User: Which surface of this archaeal DsrE family protein does the antibody Fv cover?

Target: MAEDVLIVLNDAPYGTEKSYNGLRLAITLQARSNSVKVFLMADSVSCGLPKQETPPGYYNIGEMLERVLAKGGRVAACGSCMKARGLTVEGLVKGIEQGSMALLSEWTEKCGKIHSF

Starting Fv: VH: QVQLVQSGGEVKKPGASVKVSCKASGYGSDLKGVSWVRQAPGQGLEWMGWINAKIRITKYAQKVQGRVSMTIDTHTSTANMELRSLRSDDTAVYYCAKLQYNEEHGHFEHSMDVWGQGTTVTVSS VL: DVVMTQSPLSLPVTLGQPASISCRSSQSLVDYRGITHLSWFQQRPGQSPRRLIYKASNRSSGVPDRFSGSGSGTDFTLKISRVEAEDVGVYYCMQADKYPVTFGGGTKVEIK

Predicted structure:
């Protein structure tokens, strides 16, 4: 039974496993035919940076986000969070949308299940 | 105590495809990540790529990019590597190697601790 | 690509004597967490490769203690303290710090 699931990420990539686990859940939900929306808040906006490199065998947060997008998921990054960090949505992986509290509120209202990492 | 048993050797013509299988056996044989390495006659080892079944991604060496596909069936604990558009310089022994998964940190160790016996693929006109 | 250079290419040894194999990488193999991604493999004639050493210095289970690995950064050494007849074969180093995974060219160990 398909669900529309919102996943909010807060932590920077590679400092903890929280962003990894949130994206692993997103990918697993998509494999089970669910619709996912990923909202990047605070330090997690840097998860969307391109050209991330990790050793063979280690997870790569940028690649996981690209996979979510390629399978029809939506990804948005908080605009004010990006500005505070000197980032723009154009500098992130292609397909990531600029987000706002208004968008996060809309997704929160419309998604049947919500997880925050 | 995990063992990797590969499919038998094959002789192919240029332009054909080959599929090499690699089955994990022994109890506790949960196959989640597999790396593929080949060795041409009298030559060293060449990494071809790997597949991560935990997050469903593959990475391929540039030399075979576009001609190779790697899959894992986690139910049967069987990995498959298919190489298409074969050329004579694809003649080699093909090995699968199991990658150990670190549950605590969510990554694979790419140190290749268990290897299959090898599958000889001969490409001749 | 990270280039792995082994020396010597051929290493004739006398039984019971030590052997030393060098591996040098074109880039540091230490990742952002401080882990060194260098492994050593042995391939006996007619057999598949067998891992001897991982993370530069950790001996794999079942590998005799006459094998030891050392080194850091870009310079690595595999030592066999007393060569036995069963040690004949080709030895490879491998880096798994950066894609693509690359191997050294091999060192053939033979008994004189």
């Amino acid at each position: 039974m398909a669900e529309d699931v919102l996943i909010v990420l807060n932590d920077a990539p590679y400092g903890t496993e929280k962003s990894y686990n949130g994206l692993r859940l997103a990918i697993t939900l998509q494999a089970r035919s669910n619709s996912v929306k990923v909202f990047l808040m605070a330090d997690s906006v840097s998860c969307g940076l391109p050209k991330q490199e990790t050793p063979p065998g280690y997870y790569n947060i940028g690649e996981m986000l690209e996979r979510v997008l390629a399978k029809g998921g939506r990804v948005a990054a908080c605009g004010s969070c990006m500005k505070a960090r000197g980032l723009t949505v154009e500098g992130l992986v292609k397909g990531i949308e600029q987000g706002s509290m208004a968008l996060l509120s809309e997704w929160t209202e419309k998604c049947g299940k919500i997880h925050s990492f | 105590q995990v063992q990797l048993v590969q499919s038998g050797g094959e002789v192919k013509k240029p332009g054909a495809s080959v599929k090499v299988s690699c089955k994990a056996s022994g109890y506790g044989s949960d196959l989640k990540g597999v790396s593929w390495v080949r060795q041409a006659p009298g030559q060293g080892l060449e990494w071809m790529g790997w597949i991560n079944a935990k997050i469903r991604i593959t990475k391929y060496a540039q030399k075979v990019q576009g001609r190779v596909s790697m899959t894992i069936d986690t139910h049967t604990s069987t990995a498959n590597m298919e190489l298409r558009s074969l050329r004579s310089d694809d003649t080699a022994v093909y090995y699968c190697a199991k990658l150990q998964y670190n549950e605590e940190h969510g990554h694979f160790e790419h140190s290749m601790d268990v290897w299959g016996q090898g599958t000889t693929v001969t490409v001749s006109s | 690509d990270v280039v792995m250079t082994q020396s010597p290419l051929s290493l004739p040894v006398t039984l019971g004597q030590p052997a030393s194999i060098s591996c040098r990488s074109s880039q540091s193999l230490v990742d952002y967490r401080g882990i060194t991604h260098l492994s050593w493999f042995q391939q006996r004639p007619g057999q598949s490769p067998r891992r001897l050493i991982y993370k530069a210095s950790n001996r794999s289970s079942g590998v005799p203690d006459r094998f030891s690995g050392s080194g850091s950064g870009t310079d690595f050494t595999l030592k066999i303290s007393r060569v036995e007849a069963e040690d004949v074969g080709v030895y490879y180093c491998m880096q798994a710090d950066k894609y693509p995974v690359t191997f050294g060219g091999g060192t053939k160990v033979e008994i004189k």

Advisor: It covers a loop, target T54 to Y59, and neighbouring helices bearing Y20, R24, E63, M64 and R67. Numbering is sequential along each chain. All structures and binding outcomes here come from computation, with nothing measured. Each mutant is built on, and compared with, the incumbent, the best design so far.

User: Heavy H107, light D31 and light Y99 touch target Y58, P55 and P56, respectively. What happens with heavy H107R, light D31E and light Y99R?

Advisor: Predicted affinity decreases sharply. The complex cannot be modelled reliably, so the new contacts are unknown. Long, charged side chains may suit this ring-rich loop poorly.

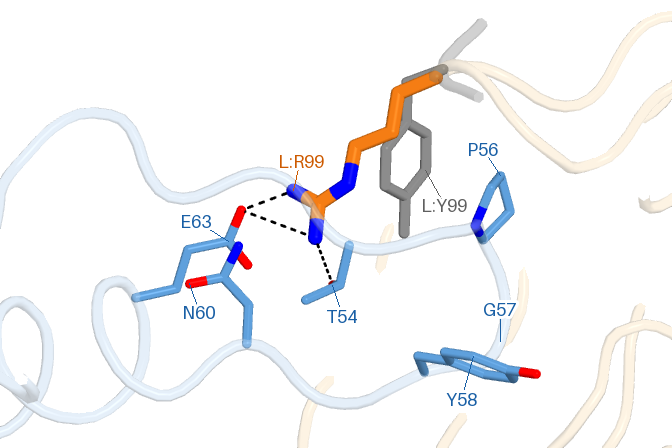
Light Y99R near target P56, G57 and Y58, with the old side chain gray, the new one orange and target residues blue. Here and below, any dashes link polar atoms that lie close in one sampled model; the discussion ignores those that don't recur across predictions.

User: Light Y32 rests against target P55, while light D97 grazes P55 and P56. What about Y32R with D97Q?

Advisor: This mutant is expected to be a weaker binder. Q97 stays marginal, R32 finds no lasting partner, and light D31 leaves P55. Losing an aromatic ring against proline is a plausible cause.

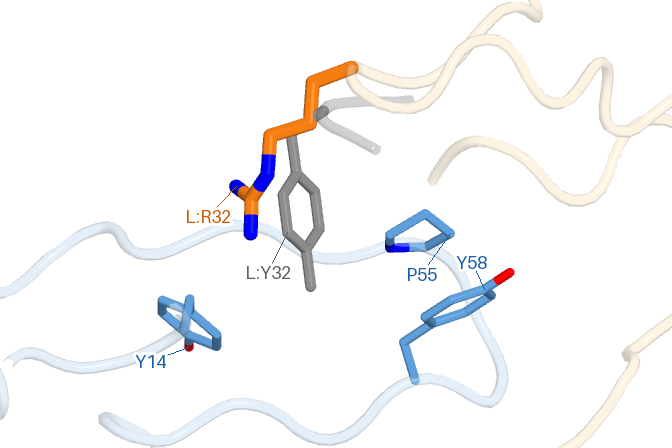
Light Y32R beside target Y14, P55 and Y58.

User: And heavy Y101F, where the tyrosine brushes target Y20 and R24?

Advisor: Predicted binding is unchanged. Phenylalanine still brushes Y20, suggesting that the hydroxyl contributes little in this design.

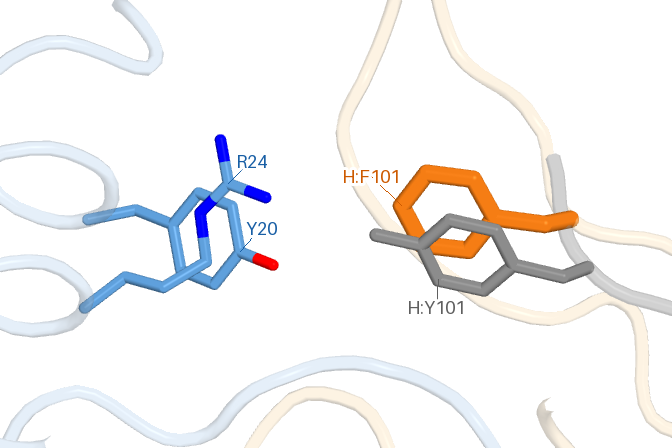
Heavy Y101F with target Y20 and R24.

User: Heavy K54 sits near target R24, and light Y32 against P55. How does heavy K54E with light Y32F fare?

Advisor: It gives a predicted gain and becomes the incumbent. E54 forms a salt bridge with R24, and F32 touches both P55 and Y58. Heavy R56 and I57 gain contacts with target A31 and E63, though heavy I55 loses its backbone hydrogen bond to R67. Relieving repulsion between positive charges probably helps, but neither mutation is tested alone.

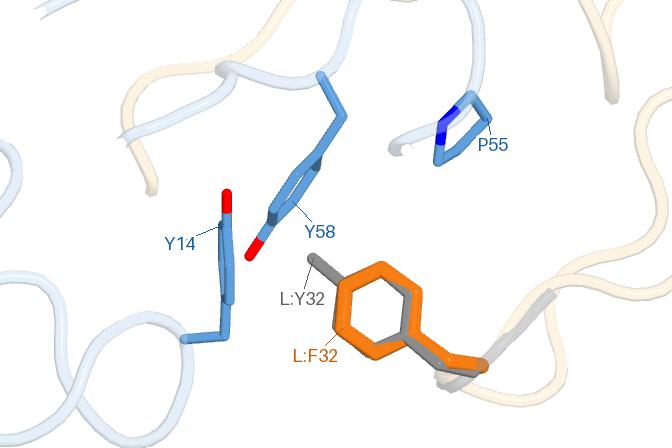
Light Y32F near target Y14, P55 and Y58.

User: Light Y99 lies against target P56. What does Y99F do?

Advisor: The mutant is predicted to bind more weakly. Phenylalanine only skims P56. The hydroxyl may help seat the ring, although no hydrogen bond to the target is evident.

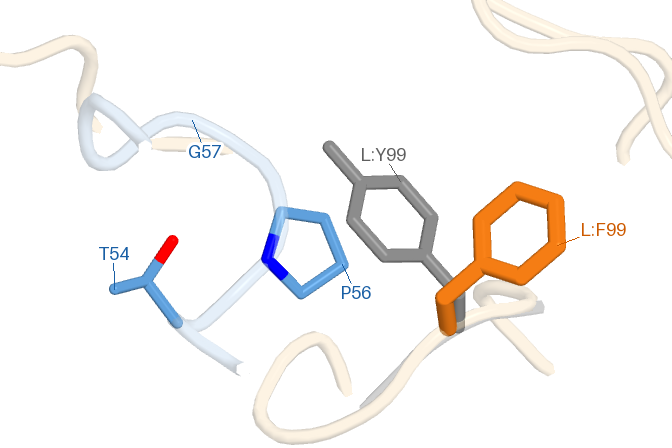
Light Y99F beside target T54, P56 and G57.

User: How about heavy T58S, heavy H110M and light K98R? T58 has no stable target contact, H110 meets target P56, and K98 grazes it.

Advisor: Predicted binding is improved, and all three carry forward. M110 covers P56 and G57, while S58 and R98 remain peripheral. Light D31 loses P55, and light F32 loses Y58. Flexible, nonpolar methionine may fit the loop better, but its share is uncertain.

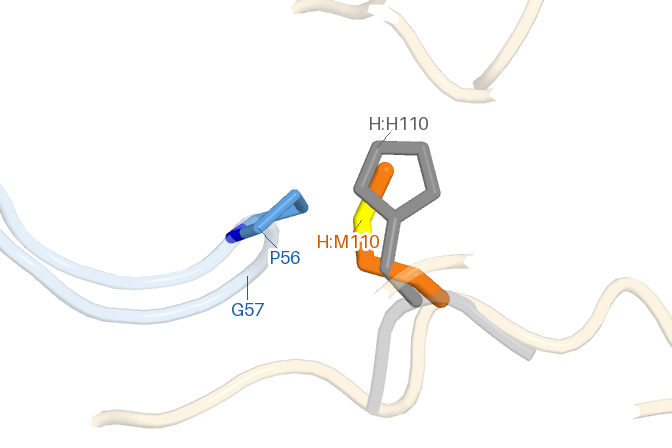
Heavy H110M with target P56 and G57.

User: Heavy E104 is just within reach of target E17, light A96 brushes P56, and light Y99 leans on it. What follows from E104Y, A96G and Y99G?

Advisor: A predicted loss. Y104 and G96 stay marginal, and G99 hardly reaches P56. Removing the tyrosine side chain probably strips away useful packing.

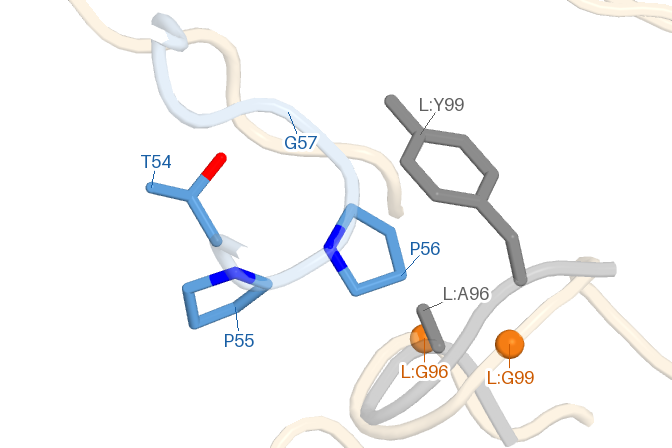
Light Y99G and A96G near target T54, P55, P56 and G57.

User: In the incumbent, heavy Y101 hydrogen-bonds to target Y20, light R33 skims Y58, and light Y99 meets P56. What about Y101S, R33Q and Y99N?

Advisor: This is expected to be a much weaker binder. Q33 hydrogen-bonds to Y58 and N99 still meets P56, but S101 loses contact. Heavy E54 also loses its salt bridge, and heavy I57 and M110 lose E63 and G57. Shrinking both tyrosines may unsettle the wider interface.

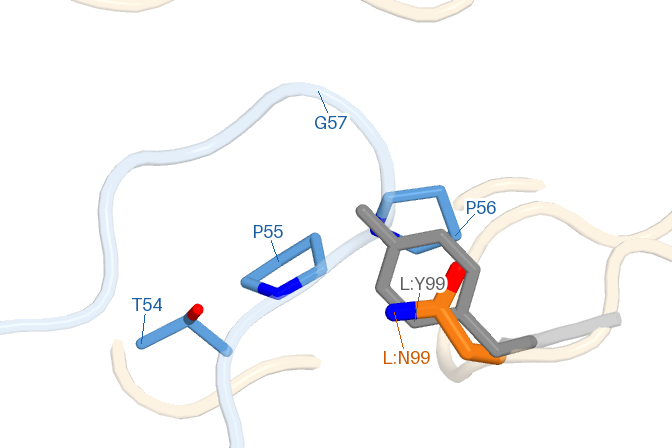
Light Y99N near target T54, P55, P56 and G57.

User: And light D97L, at the fringe of target P55 and P56?

Advisor: Predicted affinity holds steady, so the incumbent stays. Leucine settles against P55, but that extra nonpolar contact apparently adds little.

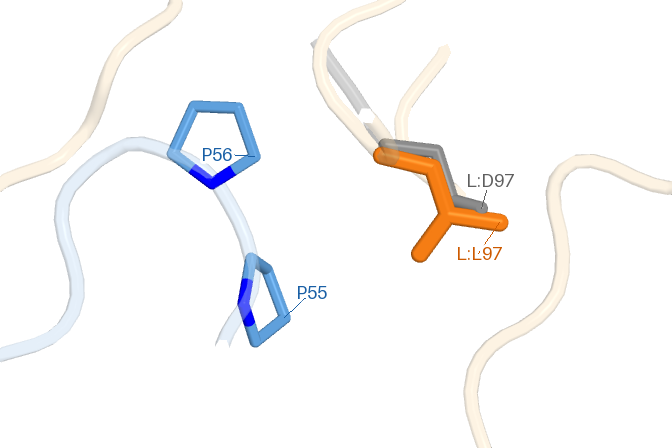
Light D97L beside target P55 and P56.

User: Heavy N102 has no regular target partner, and light R98 grazes P56. What do N102D and R98K change?

Advisor: Predicted binding is essentially unchanged. D102 remains unengaged and K98 marginal, which may explain the tolerance.

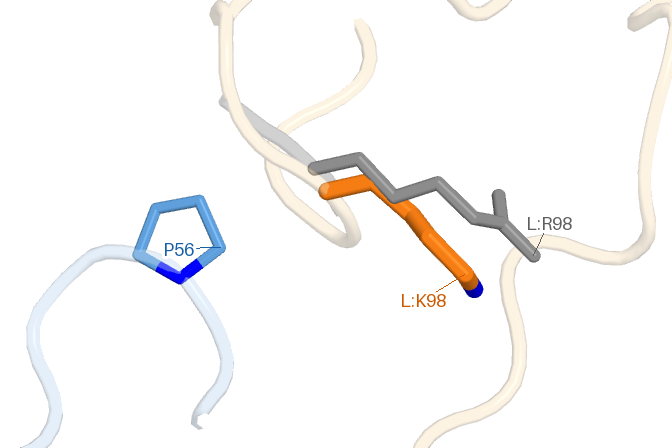
Light R98K near target P56.

User: Light R33 skims target Y58, D97 borders P55 and P56, and Y99 rests on P56. How does light R33K, D97E and Y99S compare?

Advisor: Predicted affinity decreases. K33 gains a salt bridge to target E17 and E97 stays peripheral, but S99 scarcely meets P56. Other contacts shift both ways. The missing tyrosine is a likely cause, apparently outweighing the new charge pair.

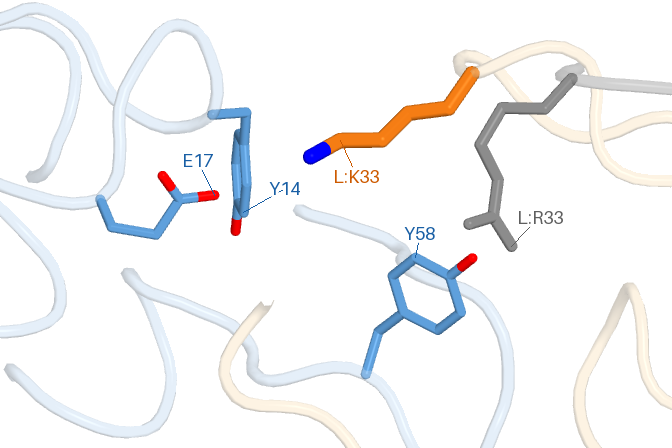
Light R33K with target Y14, E17 and Y58.

User: Heavy F108 lies against target G57, their backbones hydrogen-bonded. What about F108L with light R33L and D97N, whose original residues graze Y58 and the prolines, respectively?

Advisor: There is no clear predicted gain or loss. L108 loses the backbone bond and only brushes the loop, L33 presses against Y58, and N97 stays marginal. Heavy Y101 switches its hydrogen bond from Y20 to R24, and heavy H105 gains one to E17. These changes may offset each other.

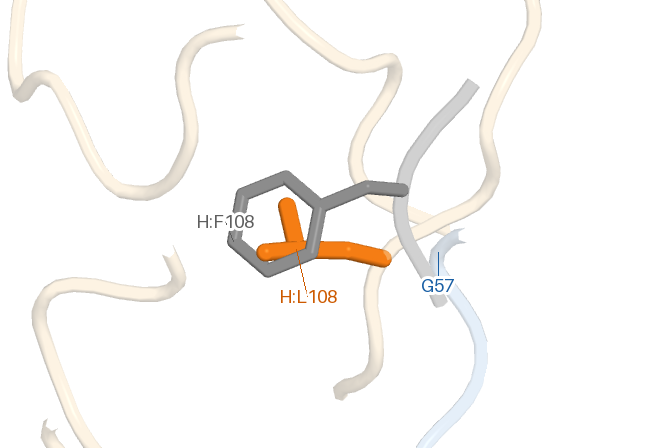
Heavy F108L beside target G57.

User: Heavy E54 pairs with target R24, and heavy H107 touches Y58. What happens with E54S and H107V?

Advisor: Predicted binding stays about level. Valine keeps the Y58 contact, while serine gives up the salt bridge and just grazes Y20 and R24. Unless valine compensates, avoiding a positive charge at heavy 54 may matter more than supplying a negative one.

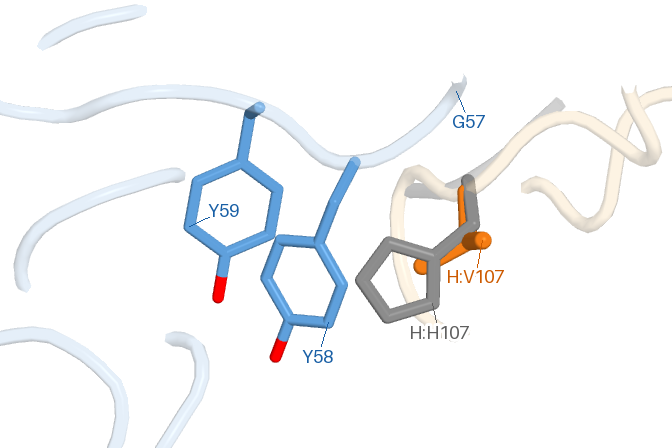
Heavy H107V near target G57, Y58 and Y59.

User: And heavy E109L, where the glutamate has no consistent target contact?

Advisor: It is predicted to bind more tightly and becomes the incumbent. Leucine makes no lasting contact either, and heavy M110 loses G57, so the contacts do not explain the result. An effect on the shape of CDR-H3 is possible.

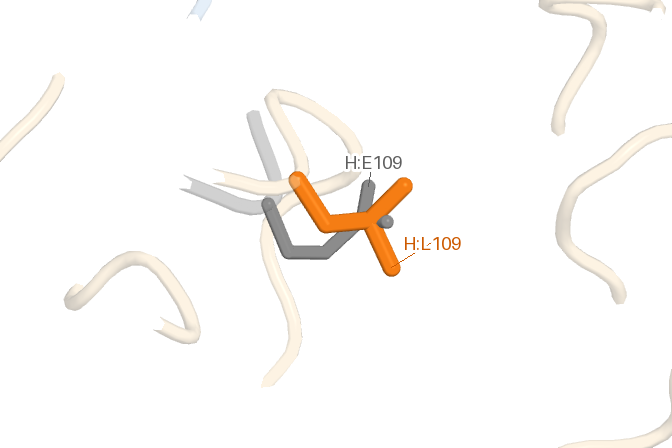
Heavy E109L, with no target residue close enough to draw.

User: What about light R98K alone, at the edge of target P56?

Advisor: Predicted affinity is about the same, and R98 stays. Lysine also just brushes P56, while light D31 regains P55. Either basic residue seems acceptable.

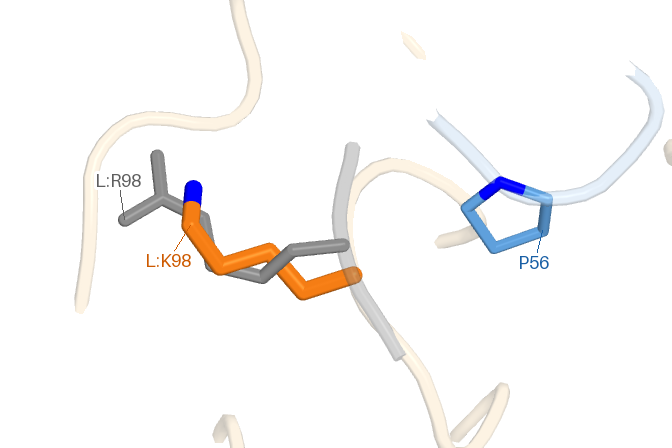
Light R98K beside target P56.

User: Which design comes out best overall?

Advisor: The heavy E109L mutant, which also carries heavy K54E, T58S and H110M and light Y32F and K98R. It is expected to be a much stronger binder than the start, with a confidently modelled interface.

Its sequences: VH: QVQLVQSGGEVKKPGASVKVSCKASGYGSDLKGVSWVRQAPGQGLEWMGWINAEIRISKYAQKVQGRVSMTIDTHTSTANMELRSLRSDDTAVYYCAKLQYNEEHGHFLMSMDVWGQGTTVTVSS VL: DVVMTQSPLSLPVTLGQPASISCRSSQSLVDFRGITHLSWFQQRPGQSPRRLIYKASNRSSGVPDRFSGSGSGTDFTLKISRVEAEDVGVYYCMQADRYPVTFGGGTKVEIK

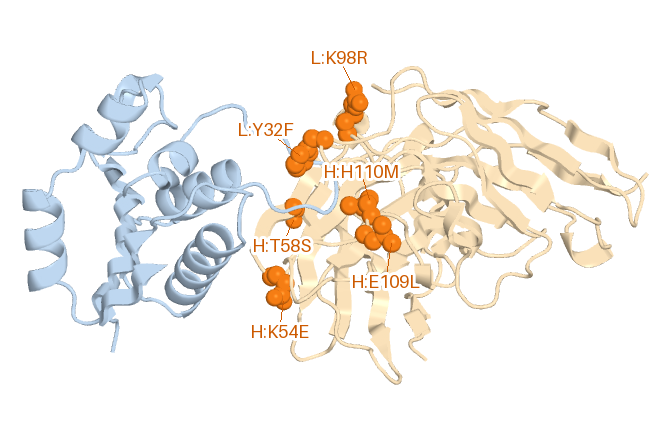
The whole final complex, target pale blue and binder pale orange, with side chains changed from the start as orange spheres.

User: What does this target want from a binder?

Advisor: The predictions favor aromatic and nonpolar side chains around the target's P55 to Y58 loop. Tyrosine at light 99, against P56, is the clearest preference: every mutant replacing it shows a predicted loss, even with phenylalanine alone. Heavy M110 and light V101 also cover P56, and heavy W50 and F108 meet G57. Target Y58 accepts varied partners at heavy 107 and light 33.

On the helices, the favored design sets heavy I55 and I57 against M64, pairs heavy K59 with E63, and hydrogen-bonds the heavy R56 backbone to R67, though none of these positions is varied. Near R24 and Y20, the predictions favor an acidic or small neutral residue at heavy 54 and probably a ring at heavy 101. They also prefer leucine to glutamate at heavy 109, while light 97 and 98 appear permissive.

They argue against replacing light Y99 and, more tentatively, against a positive charge facing R24 or arginine in place of the ring at light 32.